Client: The target is UspA, a universal stress protein from Rhizobium: MYNTVVCAIGRGSRERTQQLITAASMLVAPNGKLHLVHVLDGLASSSAFPDEWDMGVIADVEKTLVRALRSTGTSASVHVREGRPSEGVVALLNEVHADLVVIVSHRDDALEHVFGSVLDHVVRNAPCSIHILRTTA

The starting design is a 73-residue minibinder: PSKEEVAEDIREVMEDIRRLAAKDGLLISPELVQFIADGVEQFLASNPSLEELLDLLRALARIFGVRARFYSN

Predicted structure:
């Protein structure tokens, strides 16, 4: 069991998110802390993607994660960030002094190339233990 | 690439995003996806530059994690 667990939430269904939260919460020690993180890639300033769309996306992701926490009876801090997912996950690990990061590896993910580079970067750079959850489609 | 080609790519990407939202495959609501889709069509109708079209295509693909053709120079 671990004292400070960060669960990296990727793109996926709301049901899958609840399953990930439940699995990660089982690794948290008594009086330990759980953090959820989702990093939104590609939020670049442009006339084609208005700021209110960015704020709407961030707000919806936050609502979805809060609902998932409520549905599973889990207490955690929610972090929705903009930037490169690989860097944003590692940054949070350092900020909260995590002793575990939980990452999902999708066997049949259509974006497996991009997801693989996030996993590779975290494996190389995480300051803590890594728990890889394998899921099927 | 022509503006017409990139605009068609943007529409294809939006259709993929709608499909994912309908299957509950995104963290964001189908209602927000439809709001963005409507805004994309308004933007396309505004005769944007090629650079603006490419920026939108890239942003949609990255934010929603869908495949898109990439053009580079």
């Amino acid at each position: 069991m671990y004292n400070t667990v960060v669960c990296a939430i990727g793109r996926g269904s709301r049901e899958r998110t609840q399953q990930l939260i439940t699995a990660a919460s089982m690794l948290v020690a008594p009086n330990g802390k759980l953090h959820l993180v989702h990093v939104l890639d590609g939020l670049a300033s442009s006339s084609a993607f208005p700021d209110e769309w960015d704020m709407g996306v961030i707000a919806d992701v936050e609502k979805t994660l809060v609902r998932a926490l409520r549905s599973t009876g889990t207490s955690a801090s929610v972090h929705v960030r903009e930037g490169r997912p690989s860097e944003g996950v590692v940054a949070l690990l350092n900020e909260v002094h995590a002793d575990l990061v939980v990452i999902v590896s999708h066997r049949d993910d259509a974006l497996e190339h991009v997801f693989g580079s996030v996993l590779d970067h975290v494996v190389r750079n995480a300051p803590c233990s890594i728990h890889i959850l394998r899921t099927t489609a | 690439p022509s503006k017409e080609e990139v605009a068609e790519d943007i529409r294809e990407v939006m259709e993929d995003i709608r499909r994912l939202a309908a299957k509950d495959g995104l963290l964001i609501s189908p209602e927000l996806v439809q709001f963005i889709a409507d805004g994309v069509e308004q933007f396309l109708a505004s005769n944007p530059s090629l650079e603006e079209l490419l920026d939108l295509l890239r942003a949609l693909a990255r934010i929603f994690g869908v495949r898109a053709r990439f053009y580079s120079n």

Where does it sit?

Consultant: Against the target's helix carrying W53, V57, D60 and V61, and its loops around R11 and F49. Structures and binding changes alike come from computer modelling, not measurement.

Client: Each step alters the incumbent, the best binder so far. What about L26->P with F64->Y? L26 grazes the target's G12 and R14, and F64 its R11, F49 and V57.

Consultant: A large predicted loss, with no reliable placement of the binder. Proline may distort its loop, but either change could be responsible.

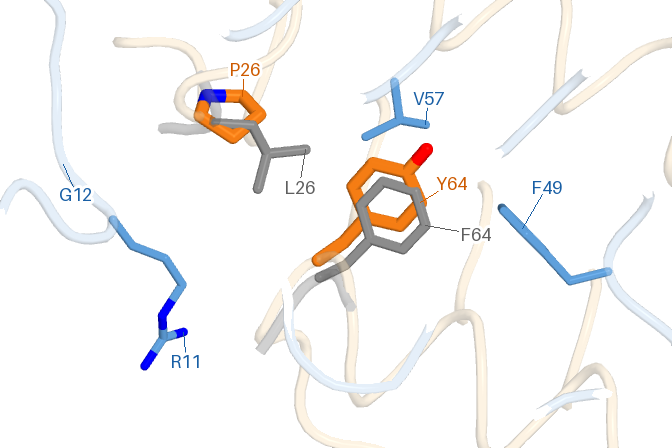
L26->P and F64->Y, old side chains gray and new orange, with target R11, G12, F49 and V57 in blue. Only one of the repeated predictions is pictured each time, with dashes for its possible hydrogen bonds; the discussion ignores those that don't recur across predictions.

Client: V13->L with L27->P? V13 has no lasting contact. L27, in a loop, rests against target H38, V61 and T64, its backbone hydrogen-bonding to T64.

Consultant: The predicted loss is large, and the binding position uncertain. Proline lacks a backbone NH and may disrupt that bond.

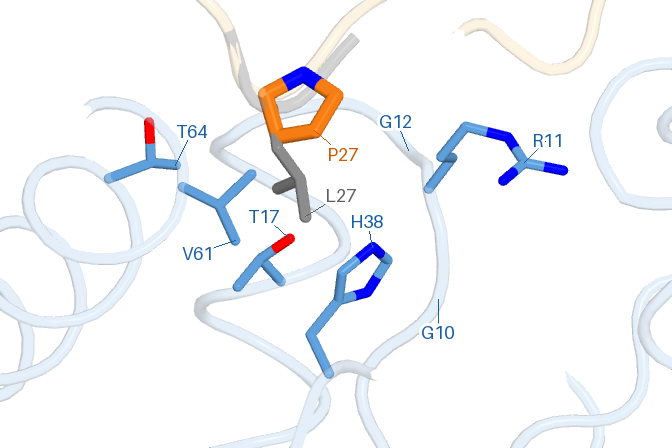
L27->P beside target H38, V61 and T64.

Client: D24->Y with I63->T? D24 forms a salt bridge with target R14; I63, on the binder's third helix, meets target G42, L43 and F49.

Consultant: This brings a large predicted loss and no dependable complex. Removing a charge pair and nonpolar surface together probably costs too much.

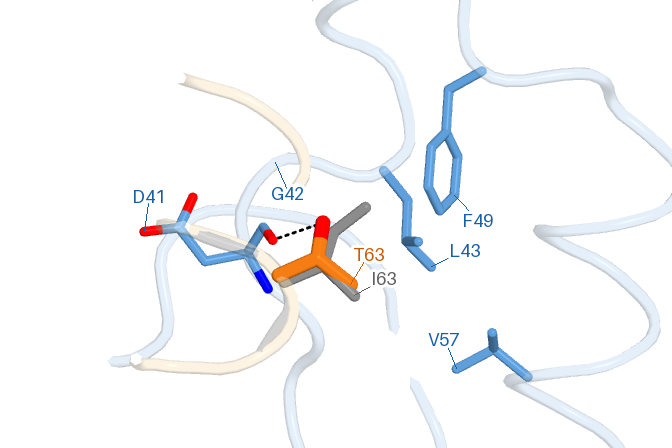
I63->T near target G42, L43 and F49.

Client: L32->I with I63->S? L32, on the second helix, lies against target G56, V57 and D60; I63 sits as before.

Consultant: The prediction is essentially unchanged, so the incumbent stays. I32 loses target G56, while S63 gives up G42 and F49 but hydrogen-bonds to the target backbone at D41 and L43. Those bonds may offset the lost packing.

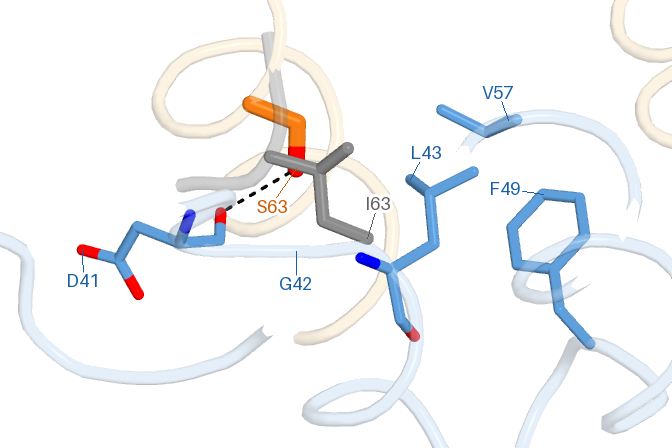
I63->S near target D41, L43 and F49.

Client: L27->F with L56->S? The leucines contact the target's H38, V61 and T64 patch and its A48, respectively.

Consultant: A large loss is predicted, without a trustworthy arrangement. The ring may fit poorly, and serine offers little nonpolar surface.

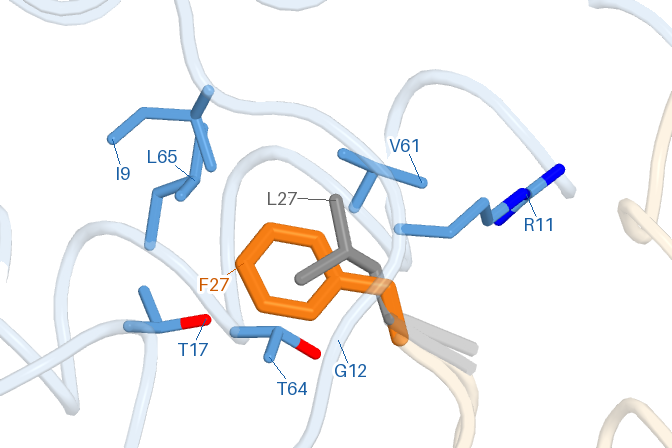
L27->F among target I9, V61 and T64.

Client: L32->M with I63->V? L32 still meets target G56, V57 and D60, and I63 meets G42, L43 and F49.

Consultant: A predicted gain, and both are carried forward. M32 keeps the same partners and V63 keeps L43 and F49, although binder R62 loses its salt bridge to target D41. Flexible methionine may settle better against the helix, but the contacts don't explain the gain.

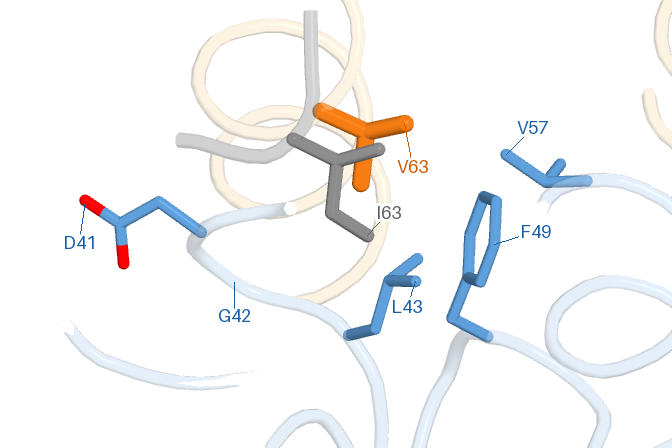
I63->V near target G42, L43 and F49.

Client: L27->H with D55->E? In this incumbent, L27 also reaches target I9 and T17; D55 skims the target's S46 to A48.

Consultant: The pair gives a large predicted loss. H27 loses target H38 and hydrogen-bonds to G10, while E55 bonds to target S47. The new bonds apparently cannot repay putting a polar ring in a largely nonpolar patch.

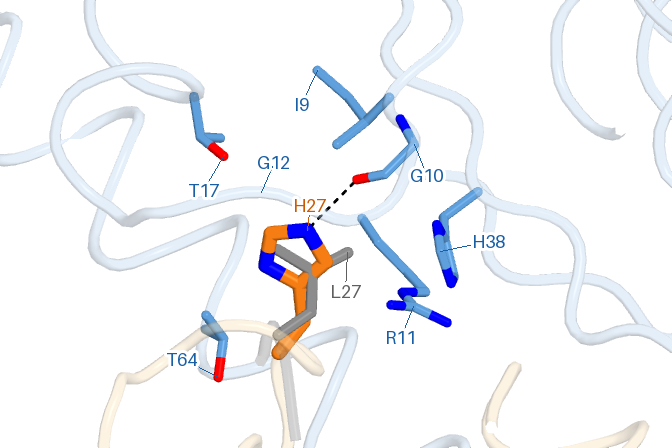
L27->H among target G10, H38 and T64.

Client: L27->I with V40->I? L27 occupies that patch, and V40 leans on target W53.

Consultant: Neither gain nor loss is predicted, and neither change is kept. I27 retains target H38 and V61, reaches L65 and makes backbone bonds with R11 and G12; I40 only brushes W53. Another aliphatic side chain seems acceptable at 27.

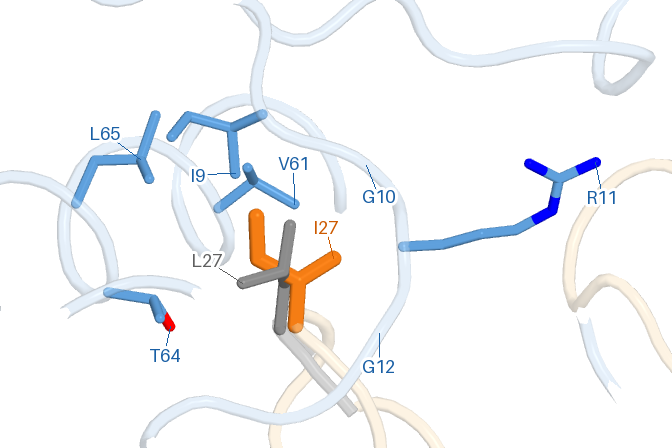
L27->I beside target R11, G12, V61 and L65.

Client: D24->L with G65->Q? D24 holds target R14 by salt bridge and backbone bond; G65, in a loop, grazes target R11 and L111.

Consultant: That is a predicted loss. Q65 engages target R11, but L24 gives up the links to R14, which probably matter more.

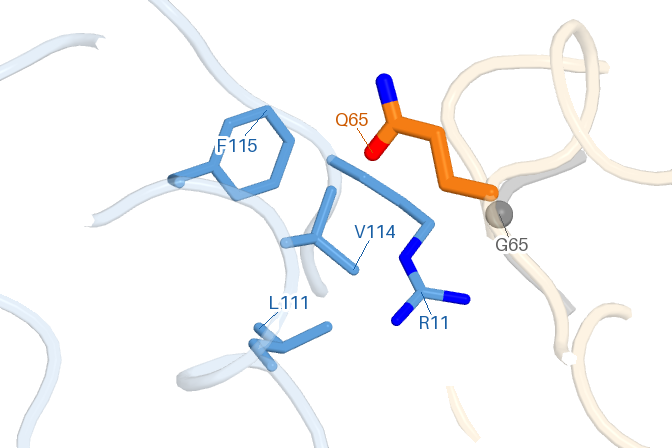
G65->Q near target R11 and L111.

Client: L26->F with L27->F? L26 skims target G12 and R14, and L27 fills its usual patch.

Consultant: The model predicts a large loss. F26 hardly engages. F27 keeps target V61 and the T64 bond and adds R11, but loses I9, T17 and H38, suggesting that a flat ring suits this patch poorly.

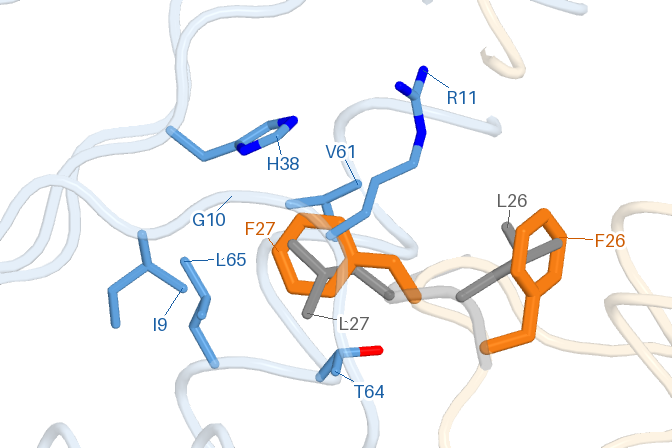
L26->F and L27->F with target R11, H38, V61 and T64.

Client: S29->E with F64->I? S29 hydrogen-bonds to target D60 through backbone and side chain; F64 brushes target R11.

Consultant: A large predicted loss follows, with no convincing placement. Glutamate would plausibly repel D60, though its effect isn't isolated.

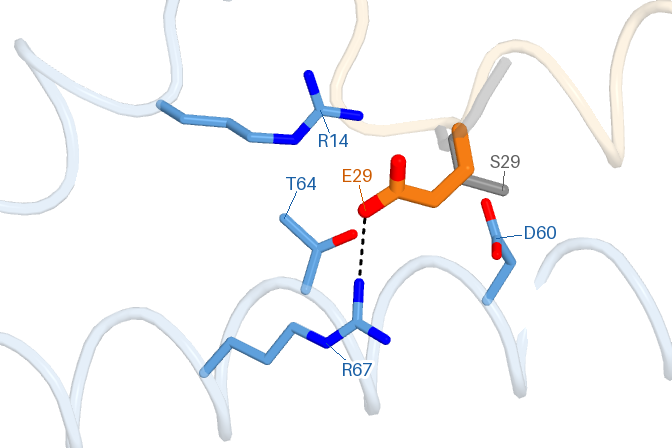
S29->E near target R14, D60 and T64.

Client: L27->D with I28->H? L27 sits in the patch around target V61, and I28 against target V57.

Consultant: Together they cause a large predicted loss. D27 retreats to target R11, and H28 makes only glancing contact. Polar groups here probably favor water over this greasy surface.

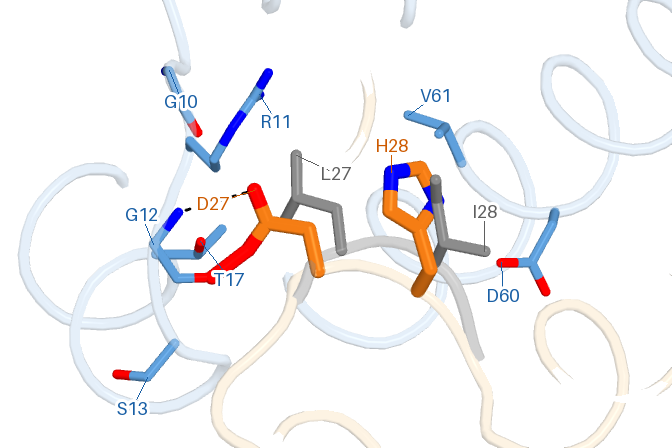
L27->D and I28->H with target R11, D60 and V61.

Client: D24->S with M32->H? D24 pairs with target R14; M32 covers target G56, V57 and D60.

Consultant: The result is a predicted loss. H32 keeps those partners, and S24 keeps the backbone bond without the salt bridge. The missing charge is a likely cause, though histidine may contribute.

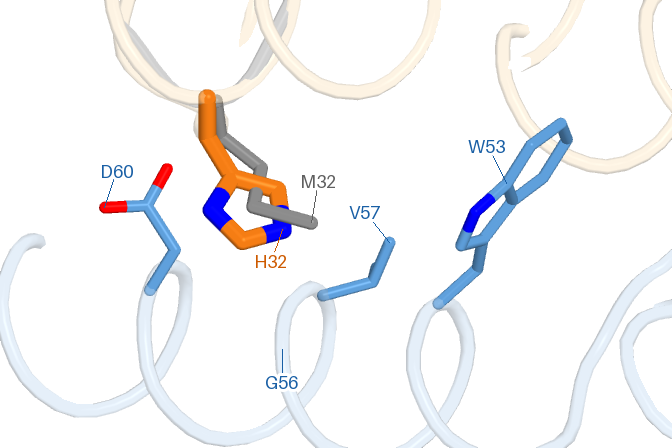
M32->H against target G56, V57 and D60.

Client: D16->R with R62->K? D16, on the first helix, has no stable contact; R62 touches target G42 and bonds through its backbone to R11.

Consultant: A gain is predicted, making this the incumbent. R16 stays off the interface. K62 adds contact with target D41, and binder V63 gains a backbone bond to D41 and contact with G42. Lysine may let the helix sit closer, but the charge reversal at 16 could also matter.

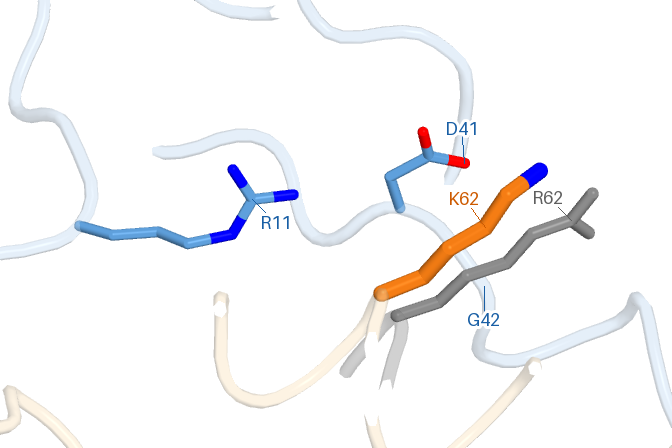
R62->K with target R11, D41 and G42.

Client: G39->N with A59->V? G39, on the second helix, grazes target W53; A59, on the third, lightly meets target G42, S45, S46 and F49.

Consultant: This step yields a predicted gain, and both changes stay. N39 contacts target F49, and V59 reaches W53. Binder I36 and V40 also pick up F49, while F35 shifts from target W53 to P50. The larger side chains may fill space around the target's aromatic rings.

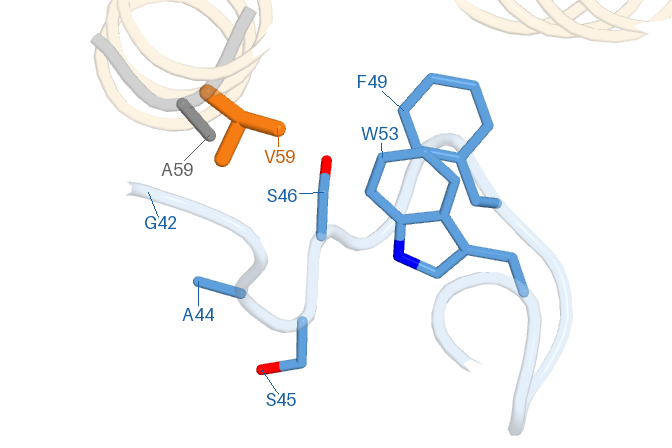
A59->V near target F49 and W53.

Client: L26->V with L27->E? L26 skims target G12 to R14; L27 now rests on target I9, H38 and V61, still bonding to T64.

Consultant: The predicted loss is large. V26 makes no lasting contact, and E27 loses the packing and the bond, probably because burying a charge is costly.

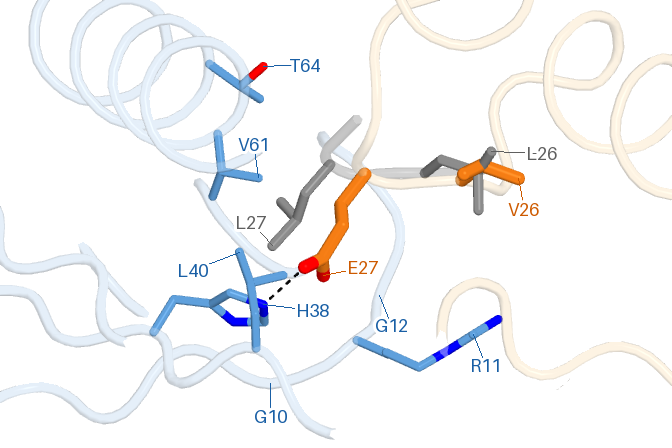
L26->V and L27->E with target H38, V61 and T64.

Client: L26->F with P30->E? L26 has those same light contacts, and P30 brushes target R14.

Consultant: It comes out as a predicted loss. F26 merely grazes target G12, and E30 has no steady partner. The contacts explain little; proline may help shape the start of the second helix.

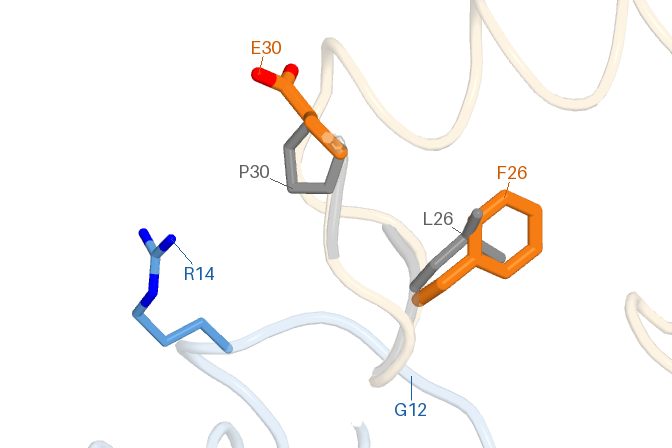
L26->F and P30->E near target G12 and R14.

Client: Which design is best overall?

Consultant: The one carrying D16->R, L32->M, G39->N, A59->V, R62->K and I63->V, a large predicted gain over the start, with a confidently modelled interface: PSKEEVAEDIREVMERIRRLAAKDGLLISPEMVQFIADNVEQFLASNPSLEELLDLLRVLAKVFGVRARFYSN

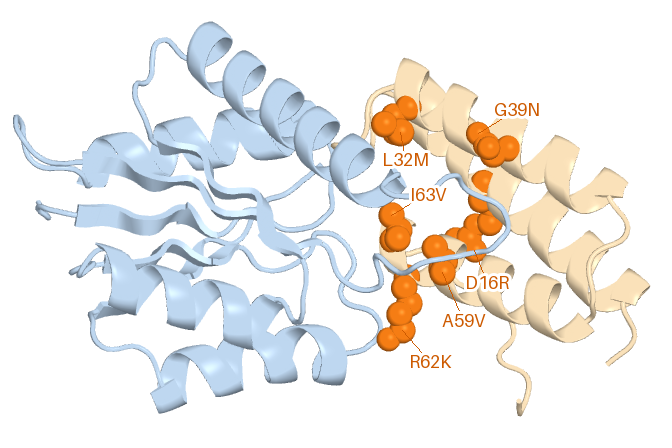
The final complex, target pale blue and binder pale orange, with side chains that differ from the start as orange spheres.

Client: What does this target want from a binder?

Consultant: The predictions favor a binder loop with an acid at 24 for target R14, leucine or isoleucine at 27 for the patch around H38 and V61, a nonpolar residue at 28 for V57, and a small hydrogen-bond donor at 29 for D60.

On the binder's helices, they favor mostly nonpolar cover: M32 against target V57; F35, I36, V40, F43, L56 and V59, along with polar N39, around target A48 to W53; and K62 and V63 beside target G42 and L43.

They argue against proline, rings or acids at binder position 27, glutamate at 29, and removing the charge at 24. Because the changes come in pairs, each single-position preference remains an inference.